Client: What surface does this antibody Fv cover on its target, a bacterial thioredoxin-like fold domain-containing protein?

The target: MLTVRILGPGCVSCNRLHKTLIDILDELGLAADVENIHDLDEIWRHGVMMTPALVINGETKSAGRLPTPAQIKEWLQTAAAQSSG

The starting Fv: VH: DVQLQESGPSLVKPSQTLSLTCSVTGDSITSGSWSWIRKFPGNRLEYMGYVDIDGKPYYNPSLKSRISITRDTSKNQYYLDLNSVTTEDTATYYCANLAKNYWGQGTLVTVSA VL: DIVLTQSPATLSVTPGNSVSLSCRASQSVSKYLHWYQQKSHESPRLLIKFASRRVSGIPSRFSGSGSGTDFTLSINSVETEDFGMYFCQQGAFHHLTFGGGTKLEIK

Predicted complex (target, then binder):
């Protein structure tokens, strides 16, 4: 099962990313454990210097900007293929 | 007791590639994100990019076509390559882990003919 | 790009007096604004993280405030070891940027 983490302060951009992720997961028929991480000390400990940050299966895919839906879809499909192997 | 030490040439000719090494002792480079930052004459700081705990880089968009940040976990080192330099790339270059507040001492690199 | 504008560029102060340093962001950075000190011939040193959270080991005379676009670093009763450069830095959106710095010098 995919793990997806959104690191950020819970701003408008973080919420847009979360909604985009849910929509894409539904489109692809993928199950994922999606969580927003708002704790500033936890975000700082992950070593990301810019938010929002998107982490899929422990791998940071983007930070400091919203990725495109096409990028997110590609990342989720790749991660799902690796998880089902 | 963590130390970061920059090493590499202090003089690079225009159009060449600037290559620097950061040697890390006292911590593993797989334990966080490791950055390159430069300070221009006149005290302006520019964040160049980082390599994350998985070895994946992120680059400042202004440098994206010219920059490469890589690492070698067996040597506990990470690297900066900046291609096609001009005199405007003259700066003091720092390696750093910003989240842990580790900084190297900085190394001045001059780009001139 | 998010531009961080620090003012004043230079601040002359007699030890014992208090000062405030300003950092203004061109757009909101929420609380993702950090303050560094850089003394002559030294590397930058993190003082305040997330606008107001003092780093362990930093004297209590340093404090930070603000959110969004307007941020202040306050130094209550400046000591001689406090002279040097102060930079703000953000990482909320876009690539990470630094302010132009404020030089704190002895009057």
């Amino acid at each position: 099962m995919l793990t997806v983490r959104i690191l950020g302060p819970g701003c408008v951009s973080c919420n847009r990313l979360h909604k985009t992720l849910i929509d894409i997961l539904d489109e692809l028929g993928l199950a994922a454990d999606v969580e927003n991480i708002h704790d500033l000390d936890e975000i700082w400990r992950h070593g990301v210097m810019m938010t929002p940050a998107l982490v899929i299966n422990g791998e940071t895919k983007s930070a400091g900007r919203l990725p495109t839906p096409a990028q997110i879809k590609e990342w989720l499909q790749t991660a799902a293929a690796q998880s089902s192997g | 007791d963590v130390q970061l030490q920059e090493s590499g040439p202090s003089l690079v000719k225009p159009s060449q590639t600037l290559s620097l090494t950061c040697s890390v002792t006292g911590d593993s480079i797989t334990s966080g994100s490791w950055s390159w930052i430069r300070k221009f004459p006149g005290n302006r700081l520019e964040y160049m990019g980082y390599v994350d705990i998985d070895g994946k880089p992120y680059y400042n968009p202004s440098l994206k076509s010219r920059i490469s940040i890589t690492r070698d976990t067996s040597k506990n080192q990470y690297y900066l390559d900046l291609n096609s330099v001009t005199t405007e790339d003259t700066a003091t270059y720092y390696c750093a882990n910003l989240a842990k507040n580790y900084w190297g001492q900085g190394t001045l690199v001059t780009v001139s003919a | 790009d998010i531009v961080l504008t620090q003012s004043p560029a230079t601040l002359s102060v007699t030890p014992g007096n208090s000062v405030s340093l300003s950092c203004r962001a061109s757009q909101s950075v929420s609380k993702y604004l950090h303050w560094y000190q850089q003394k002559s011939h030294e590397s930058p040193r993190l003082l305040i993280k997330f606008a107001s959270r003092r780093v362990s080991g930093i004297p209590s005379r340093f404090s930070g405030s603000g959110s969004g676009t307007d941020f202040t670093l306050s130094i209550n009763s400046v000591e001689t070891e406090d002279f040097g450069m102060y930079f703000c830095q953000q990482g909320a959106f876009h690539h990470l940027t630094f302010g132009g710095g404020t030089k704190l010098e002895i009057k």

Consultant: It covers a helix with exposed leucine and tryptophan, a loop carrying two methionines, and the neighboring strand and loops. All structures and binding outcomes here come from computation, not measurement. H: and L: mark the binder's heavy and light chains, each numbered sequentially; target residues have no prefix. The parent is the best design so far.

Client: What about H:Y50F, L:F50W and L:L96H together?

Consultant: H:Y50 rests on M50, L:F50 on L40 and W44, and L:L96 on M49 and M50. The mutant is predicted to bind worse. It has no reliable pose, so I can only suspect that these hydrophobic contacts are disturbed.

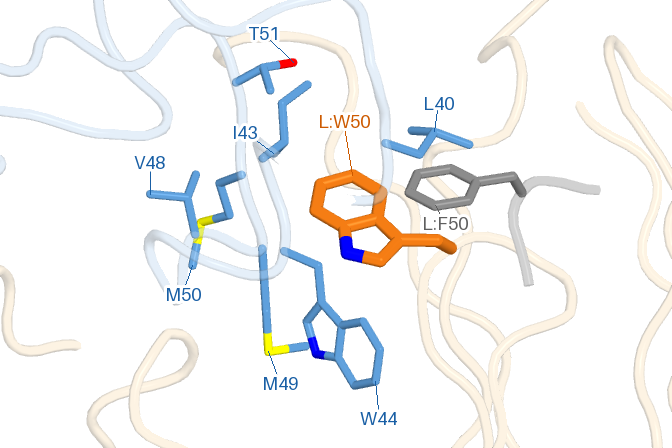
L:F50W near L40 and W44, with the old side chain gray, the new one orange and target residues blue. Each close-up shows one of several predicted models, with close polar atoms joined by dashes; the discussion ignores those that don't recur across predictions.

Client: And H:L98K with L:H95Y?

Consultant: H:L98 lies against M49, while L:H95 grazes M50. Computed binding goes down. The new contacts are uncertain, but placing a charge beside methionine could be costly.

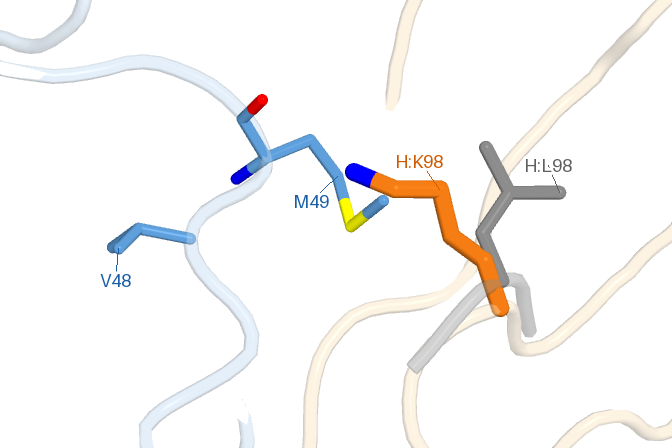
H:L98K beside V48 and M49.

Client: How do H:Y58N, H:A99I and L:R53W fare?

Consultant: H:Y58 brushes A63, H:A99 touches G47 and makes a backbone hydrogen bond to W44, and L:R53 forms a salt bridge with D41. The predicted effect is negative. No dependable structure shows why, though tryptophan cannot keep that salt bridge.

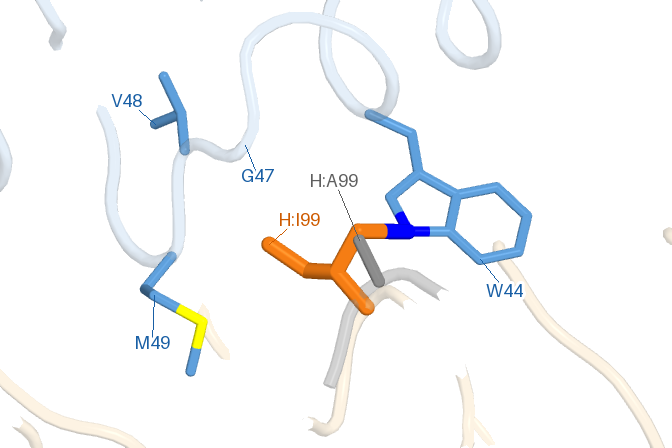
H:A99I among W44, G47 and M49.

Client: What of L:Y32E, L:F50V, L:F93Y and L:L96V?

Consultant: L:Y32 meets P9, L40 and T51, and L:F93 skims C11, T51 and G64. L:F50 covers the helix and L:L96 the methionines. This mutant underperforms in silico. Its placement is unclear; lost nonpolar surface is a plausible cause.

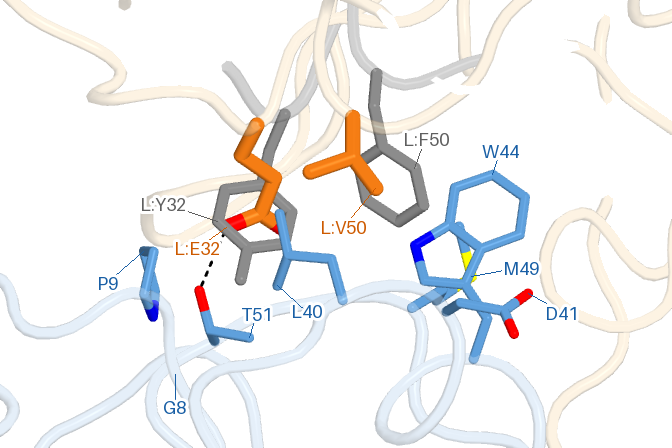
L:Y32E and L:F50V near P9, L40, W44 and T51.

Client: H:Y58K with L:F93W?

Consultant: Both original rings make only glancing contact, around A63 and G64. The pair is computed to be unfavorable, with no trustworthy pose. Those slight contacts don't explain it.

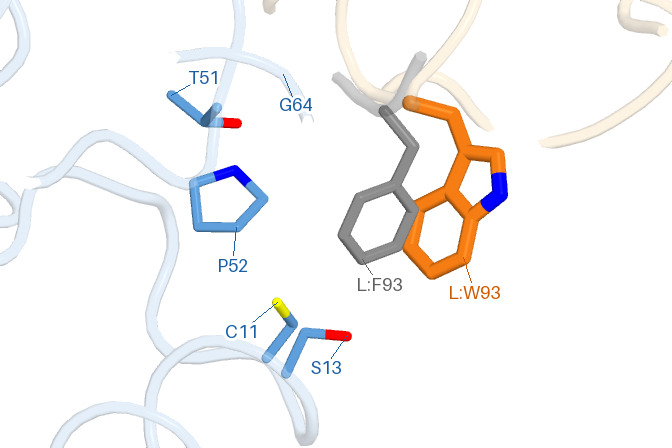
L:F93W near C11, T51 and G64.

Client: What happens with H:S33D and L:F50R?

Consultant: H:S33 just reaches G47, and L:F50 sits on L40 and W44. Predicted binding falls. The geometry is unresolved, but charges may suit these uncharged spots poorly.

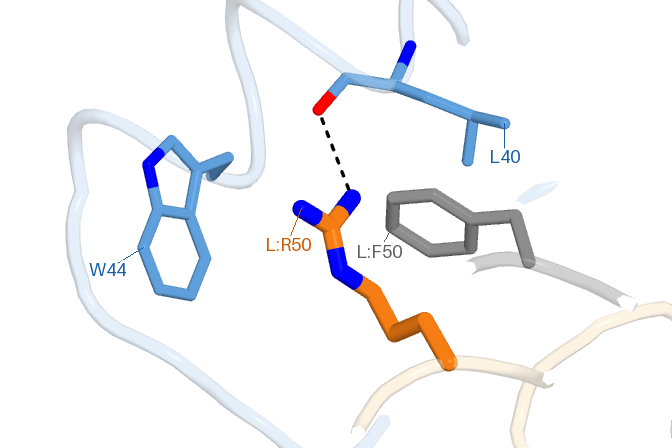
L:F50R beside L40 and W44.

Client: And H:S33F, H:D54V and L:F50M?

Consultant: This alters the same two positions plus H:D54, which lies near the similarly charged E59. The mutant is predicted to bind worse, without a clear pose. Any relief of repulsion may be outweighed by bulk at H:33 or the missing ring at L:50.

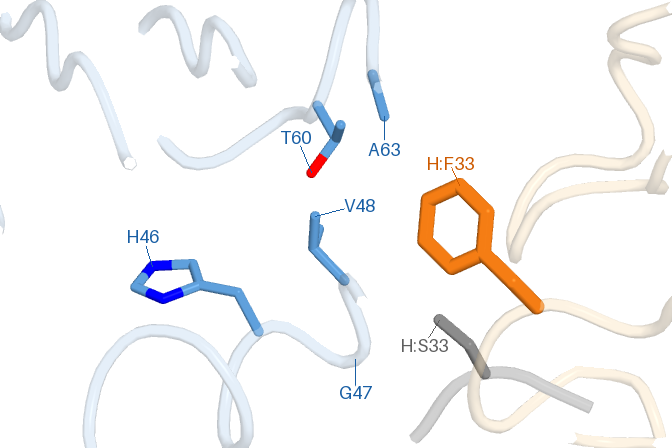
H:S33F near H46, G47 and V48.

Client: How about H:D54E, L:S30Y, L:Y32F and L:L96P?

Consultant: H:D54 neighbors E59, L:S30 grazes P9, L:Y32 contacts P9, L40 and T51, and L:L96 meets both methionines. Computed binding is about unchanged, so the starting design remains the parent. Lacking a firm pose, I can't distinguish tolerance from effects that cancel.

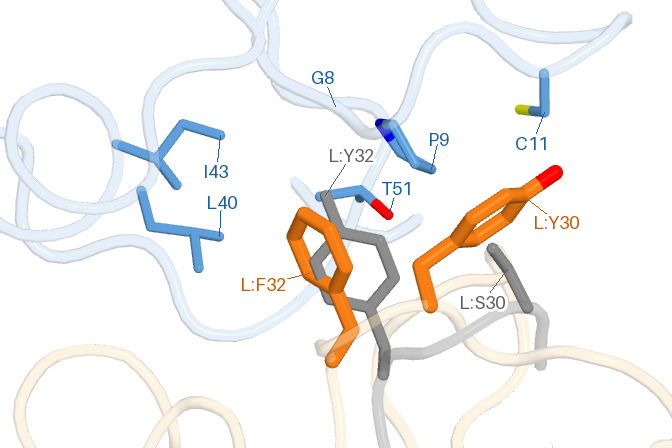
L:Y32F and L:S30Y near P9, L40 and T51.

Client: What do H:D54W, H:Y58E and L:H94G do?

Consultant: H:D54 faces E59, H:Y58 brushes A63, and L:H94 lightly touches M50 and G64. The predicted effect is positive, and this mutant becomes the parent. H:W54 now lies against E59, while H:E58 skims S62, A63 and R65. L:G94 hydrogen-bonds to T51, backbone to backbone, and the unchanged H:K56 gains a bond to the K61 backbone. Replacing repulsion with packing probably helps, and glycine may let its loop approach T51, but no mutation is isolated.

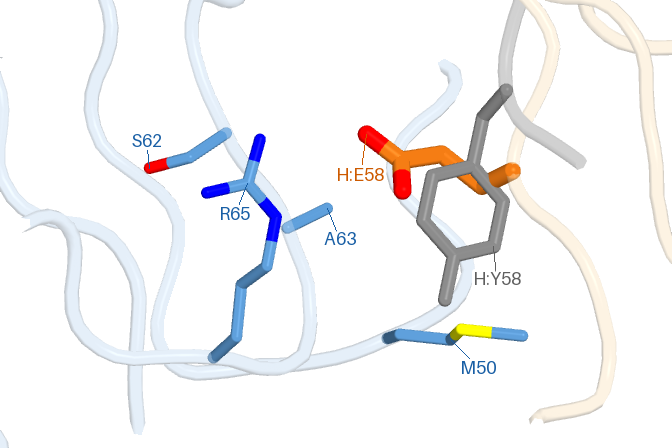
H:Y58E near S62, A63 and R65.

Client: On that parent, what about H:Y50L, H:W54Y, L:Y32W and L:R53Y?

Consultant: H:Y50 covers both methionines, H:W54 meets E59, and L:R53 pairs with D41. L:Y32 nestles among G8, P9, L40, I43 and T51. Computed binding drops sharply. The new arrangement is uncertain; crowding at L:32 and losing the salt bridge are candidate causes.

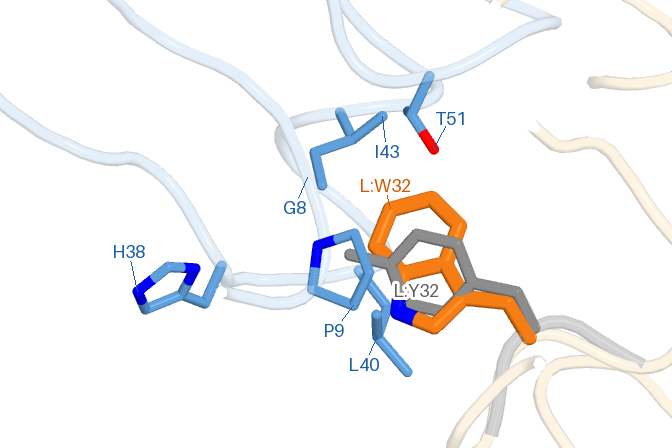
L:Y32W among P9, L40, I43 and T51.

Client: And H:E58V with L:Y32T?

Consultant: H:E58 makes light contact around A63, and L:Y32 fills the niche by P9 and L40. The pair is computed to be strongly unfavorable. There is no reliable pose, but threonine may be too small to replace the ring.

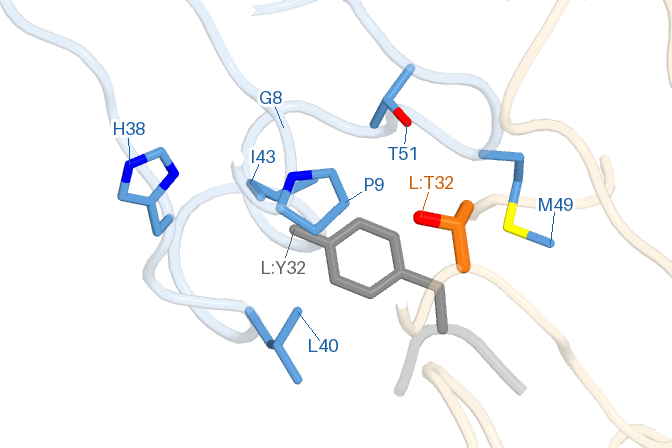
L:Y32T near P9, L40, I43 and T51.

Client: H:W54D with L:G94D?

Consultant: H:W54 rests on E59, and L:G94 bonds to the T51 backbone. This mutant underperforms by a wide margin in silico. Its contacts are unknown, though aspartate could restore the repulsion with E59, and losing glycine could restrict the light-chain loop.

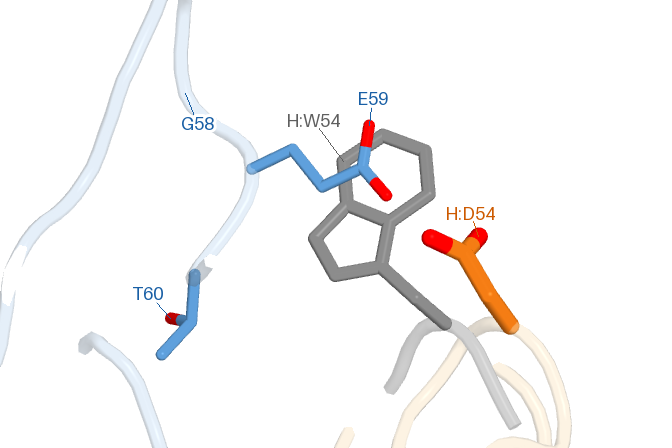
H:W54D beside G58, E59 and T60.

Client: What comes of H:K56H, H:A99I, L:H34N and L:R54S?

Consultant: H:K56 leans on K61 and bonds to the T60 and K61 backbones. H:A99 and L:H34 touch W44, while L:R54 has no consistent contact. The mutant is predicted to bind far better and becomes the parent. H:H56 packs against and hydrogen-bonds to E59, keeping the T60 bond. H:I99 spans W44, G47 and M49, L:N34 still meets W44, and L:S54 has no steady partner. H:E58 also picks up M50.

Fuller hydrophobic packing and the E59 bond are likely contributors. H:A99I also appears in an earlier mutant with a negative predicted effect, so the accompanying mutations seem to matter.

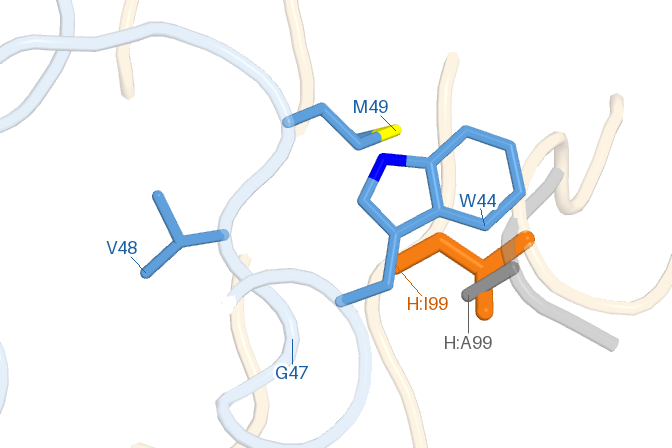
H:A99I beside W44, G47, V48 and M49.

Client: And H:L98I with L:K31S?

Consultant: H:L98 contacts M49, and L:K31 grazes L40. Computed binding goes up, and both mutations join the parent. H:I98 reaches W44 as well as M49, while L:S31 still only grazes L40. Elsewhere, H:S33 settles against G47, H:Y47 meets M50 and H:Y50 bonds to the M49 backbone, though H:E58 loses M50. Isoleucine's branching may fit this patch more closely, but removing the lysine could also contribute.

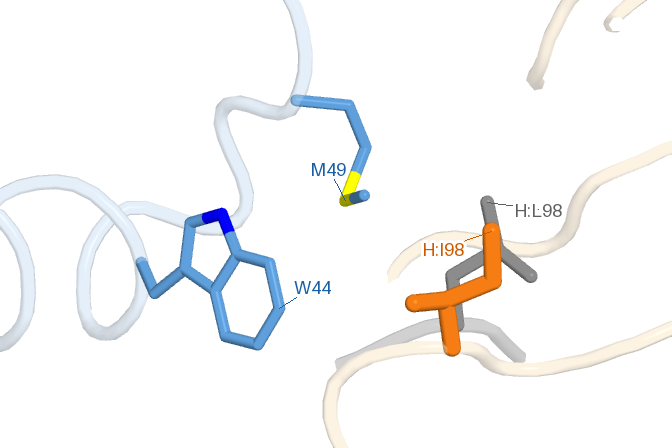
H:L98I beside W44 and M49.

Client: How do H:D52E, L:F50Y and L:F93I fare?

Consultant: H:D52 and L:F93 brush T60 and T51 respectively, and L:F50 covers L40, D41 and W44. The predicted effect is strongly negative. H:E52 skims G47 and L:I93 meets P9, but L:Y50 retains only L40. The hydrogen bond from L:Y32 to W44 disappears, as does the packing of H:E58 on S62 and L:S30 on P9. A looser hold around W44 may explain much of the decline.

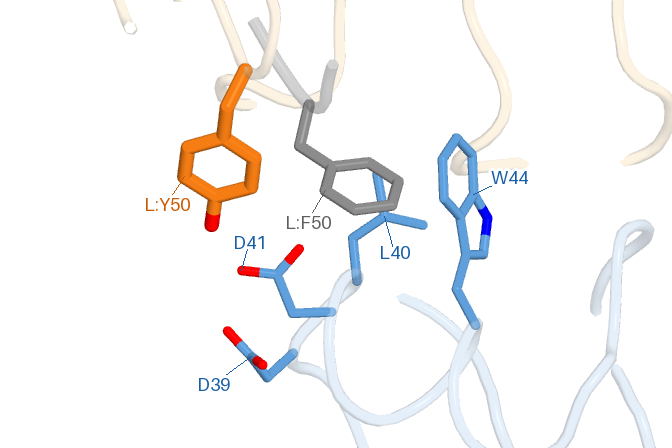
L:F50Y near L40, D41 and W44.

Client: Which design comes out best overall?

Consultant: The current parent, which is predicted to bind far better than the start and has a confidently modelled interface. It carries H:D54W, H:K56H, H:Y58E, H:L98I, H:A99I, L:K31S, L:H34N, L:R54S and L:H94G.

Its sequence: VH: DVQLQESGPSLVKPSQTLSLTCSVTGDSITSGSWSWIRKFPGNRLEYMGYVDIWGHPEYNPSLKSRISITRDTSKNQYYLDLNSVTTEDTATYYCANIIKNYWGQGTLVTVSA VL: DIVLTQSPATLSVTPGNSVSLSCRASQSVSSYLNWYQQKSHESPRLLIKFASRSVSGIPSRFSGSGSGTDFTLSINSVETEDFGMYFCQQGAFGHLTFGGGTKLEIK

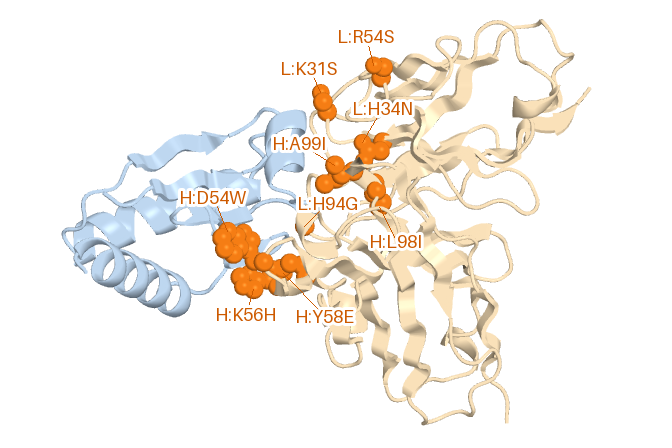
The final complex, with the target pale blue, the binder pale orange and side chains that differ from the start as orange spheres.

Client: So what does this target want from a binder?

Consultant: The predictions favor close hydrophobic cover of L40, W44, M49 and M50: isoleucines at H:98 and H:99, phenylalanine at L:50, and tyrosines at L:32 and H:50. Beside that core, L:G91, L:A92 and L:G94 offer backbone hydrogen bonds to T51, where small residues appear to fit.

At the rim, they favor complementary partners for the target's charges. L:K49 and L:R53 pair with D41, the arginine also with D39, and H:E58 with R65. Near E59, tryptophan at H:54 and histidine at H:56 supply packing and hydrogen bonding.

They argue against an acid facing E59, new charges in the hydrophobic patch, replacing L:F50 or L:R53, and much larger or smaller side chains at L:32. Every mutant combines mutations, so each single-position preference remains an inference.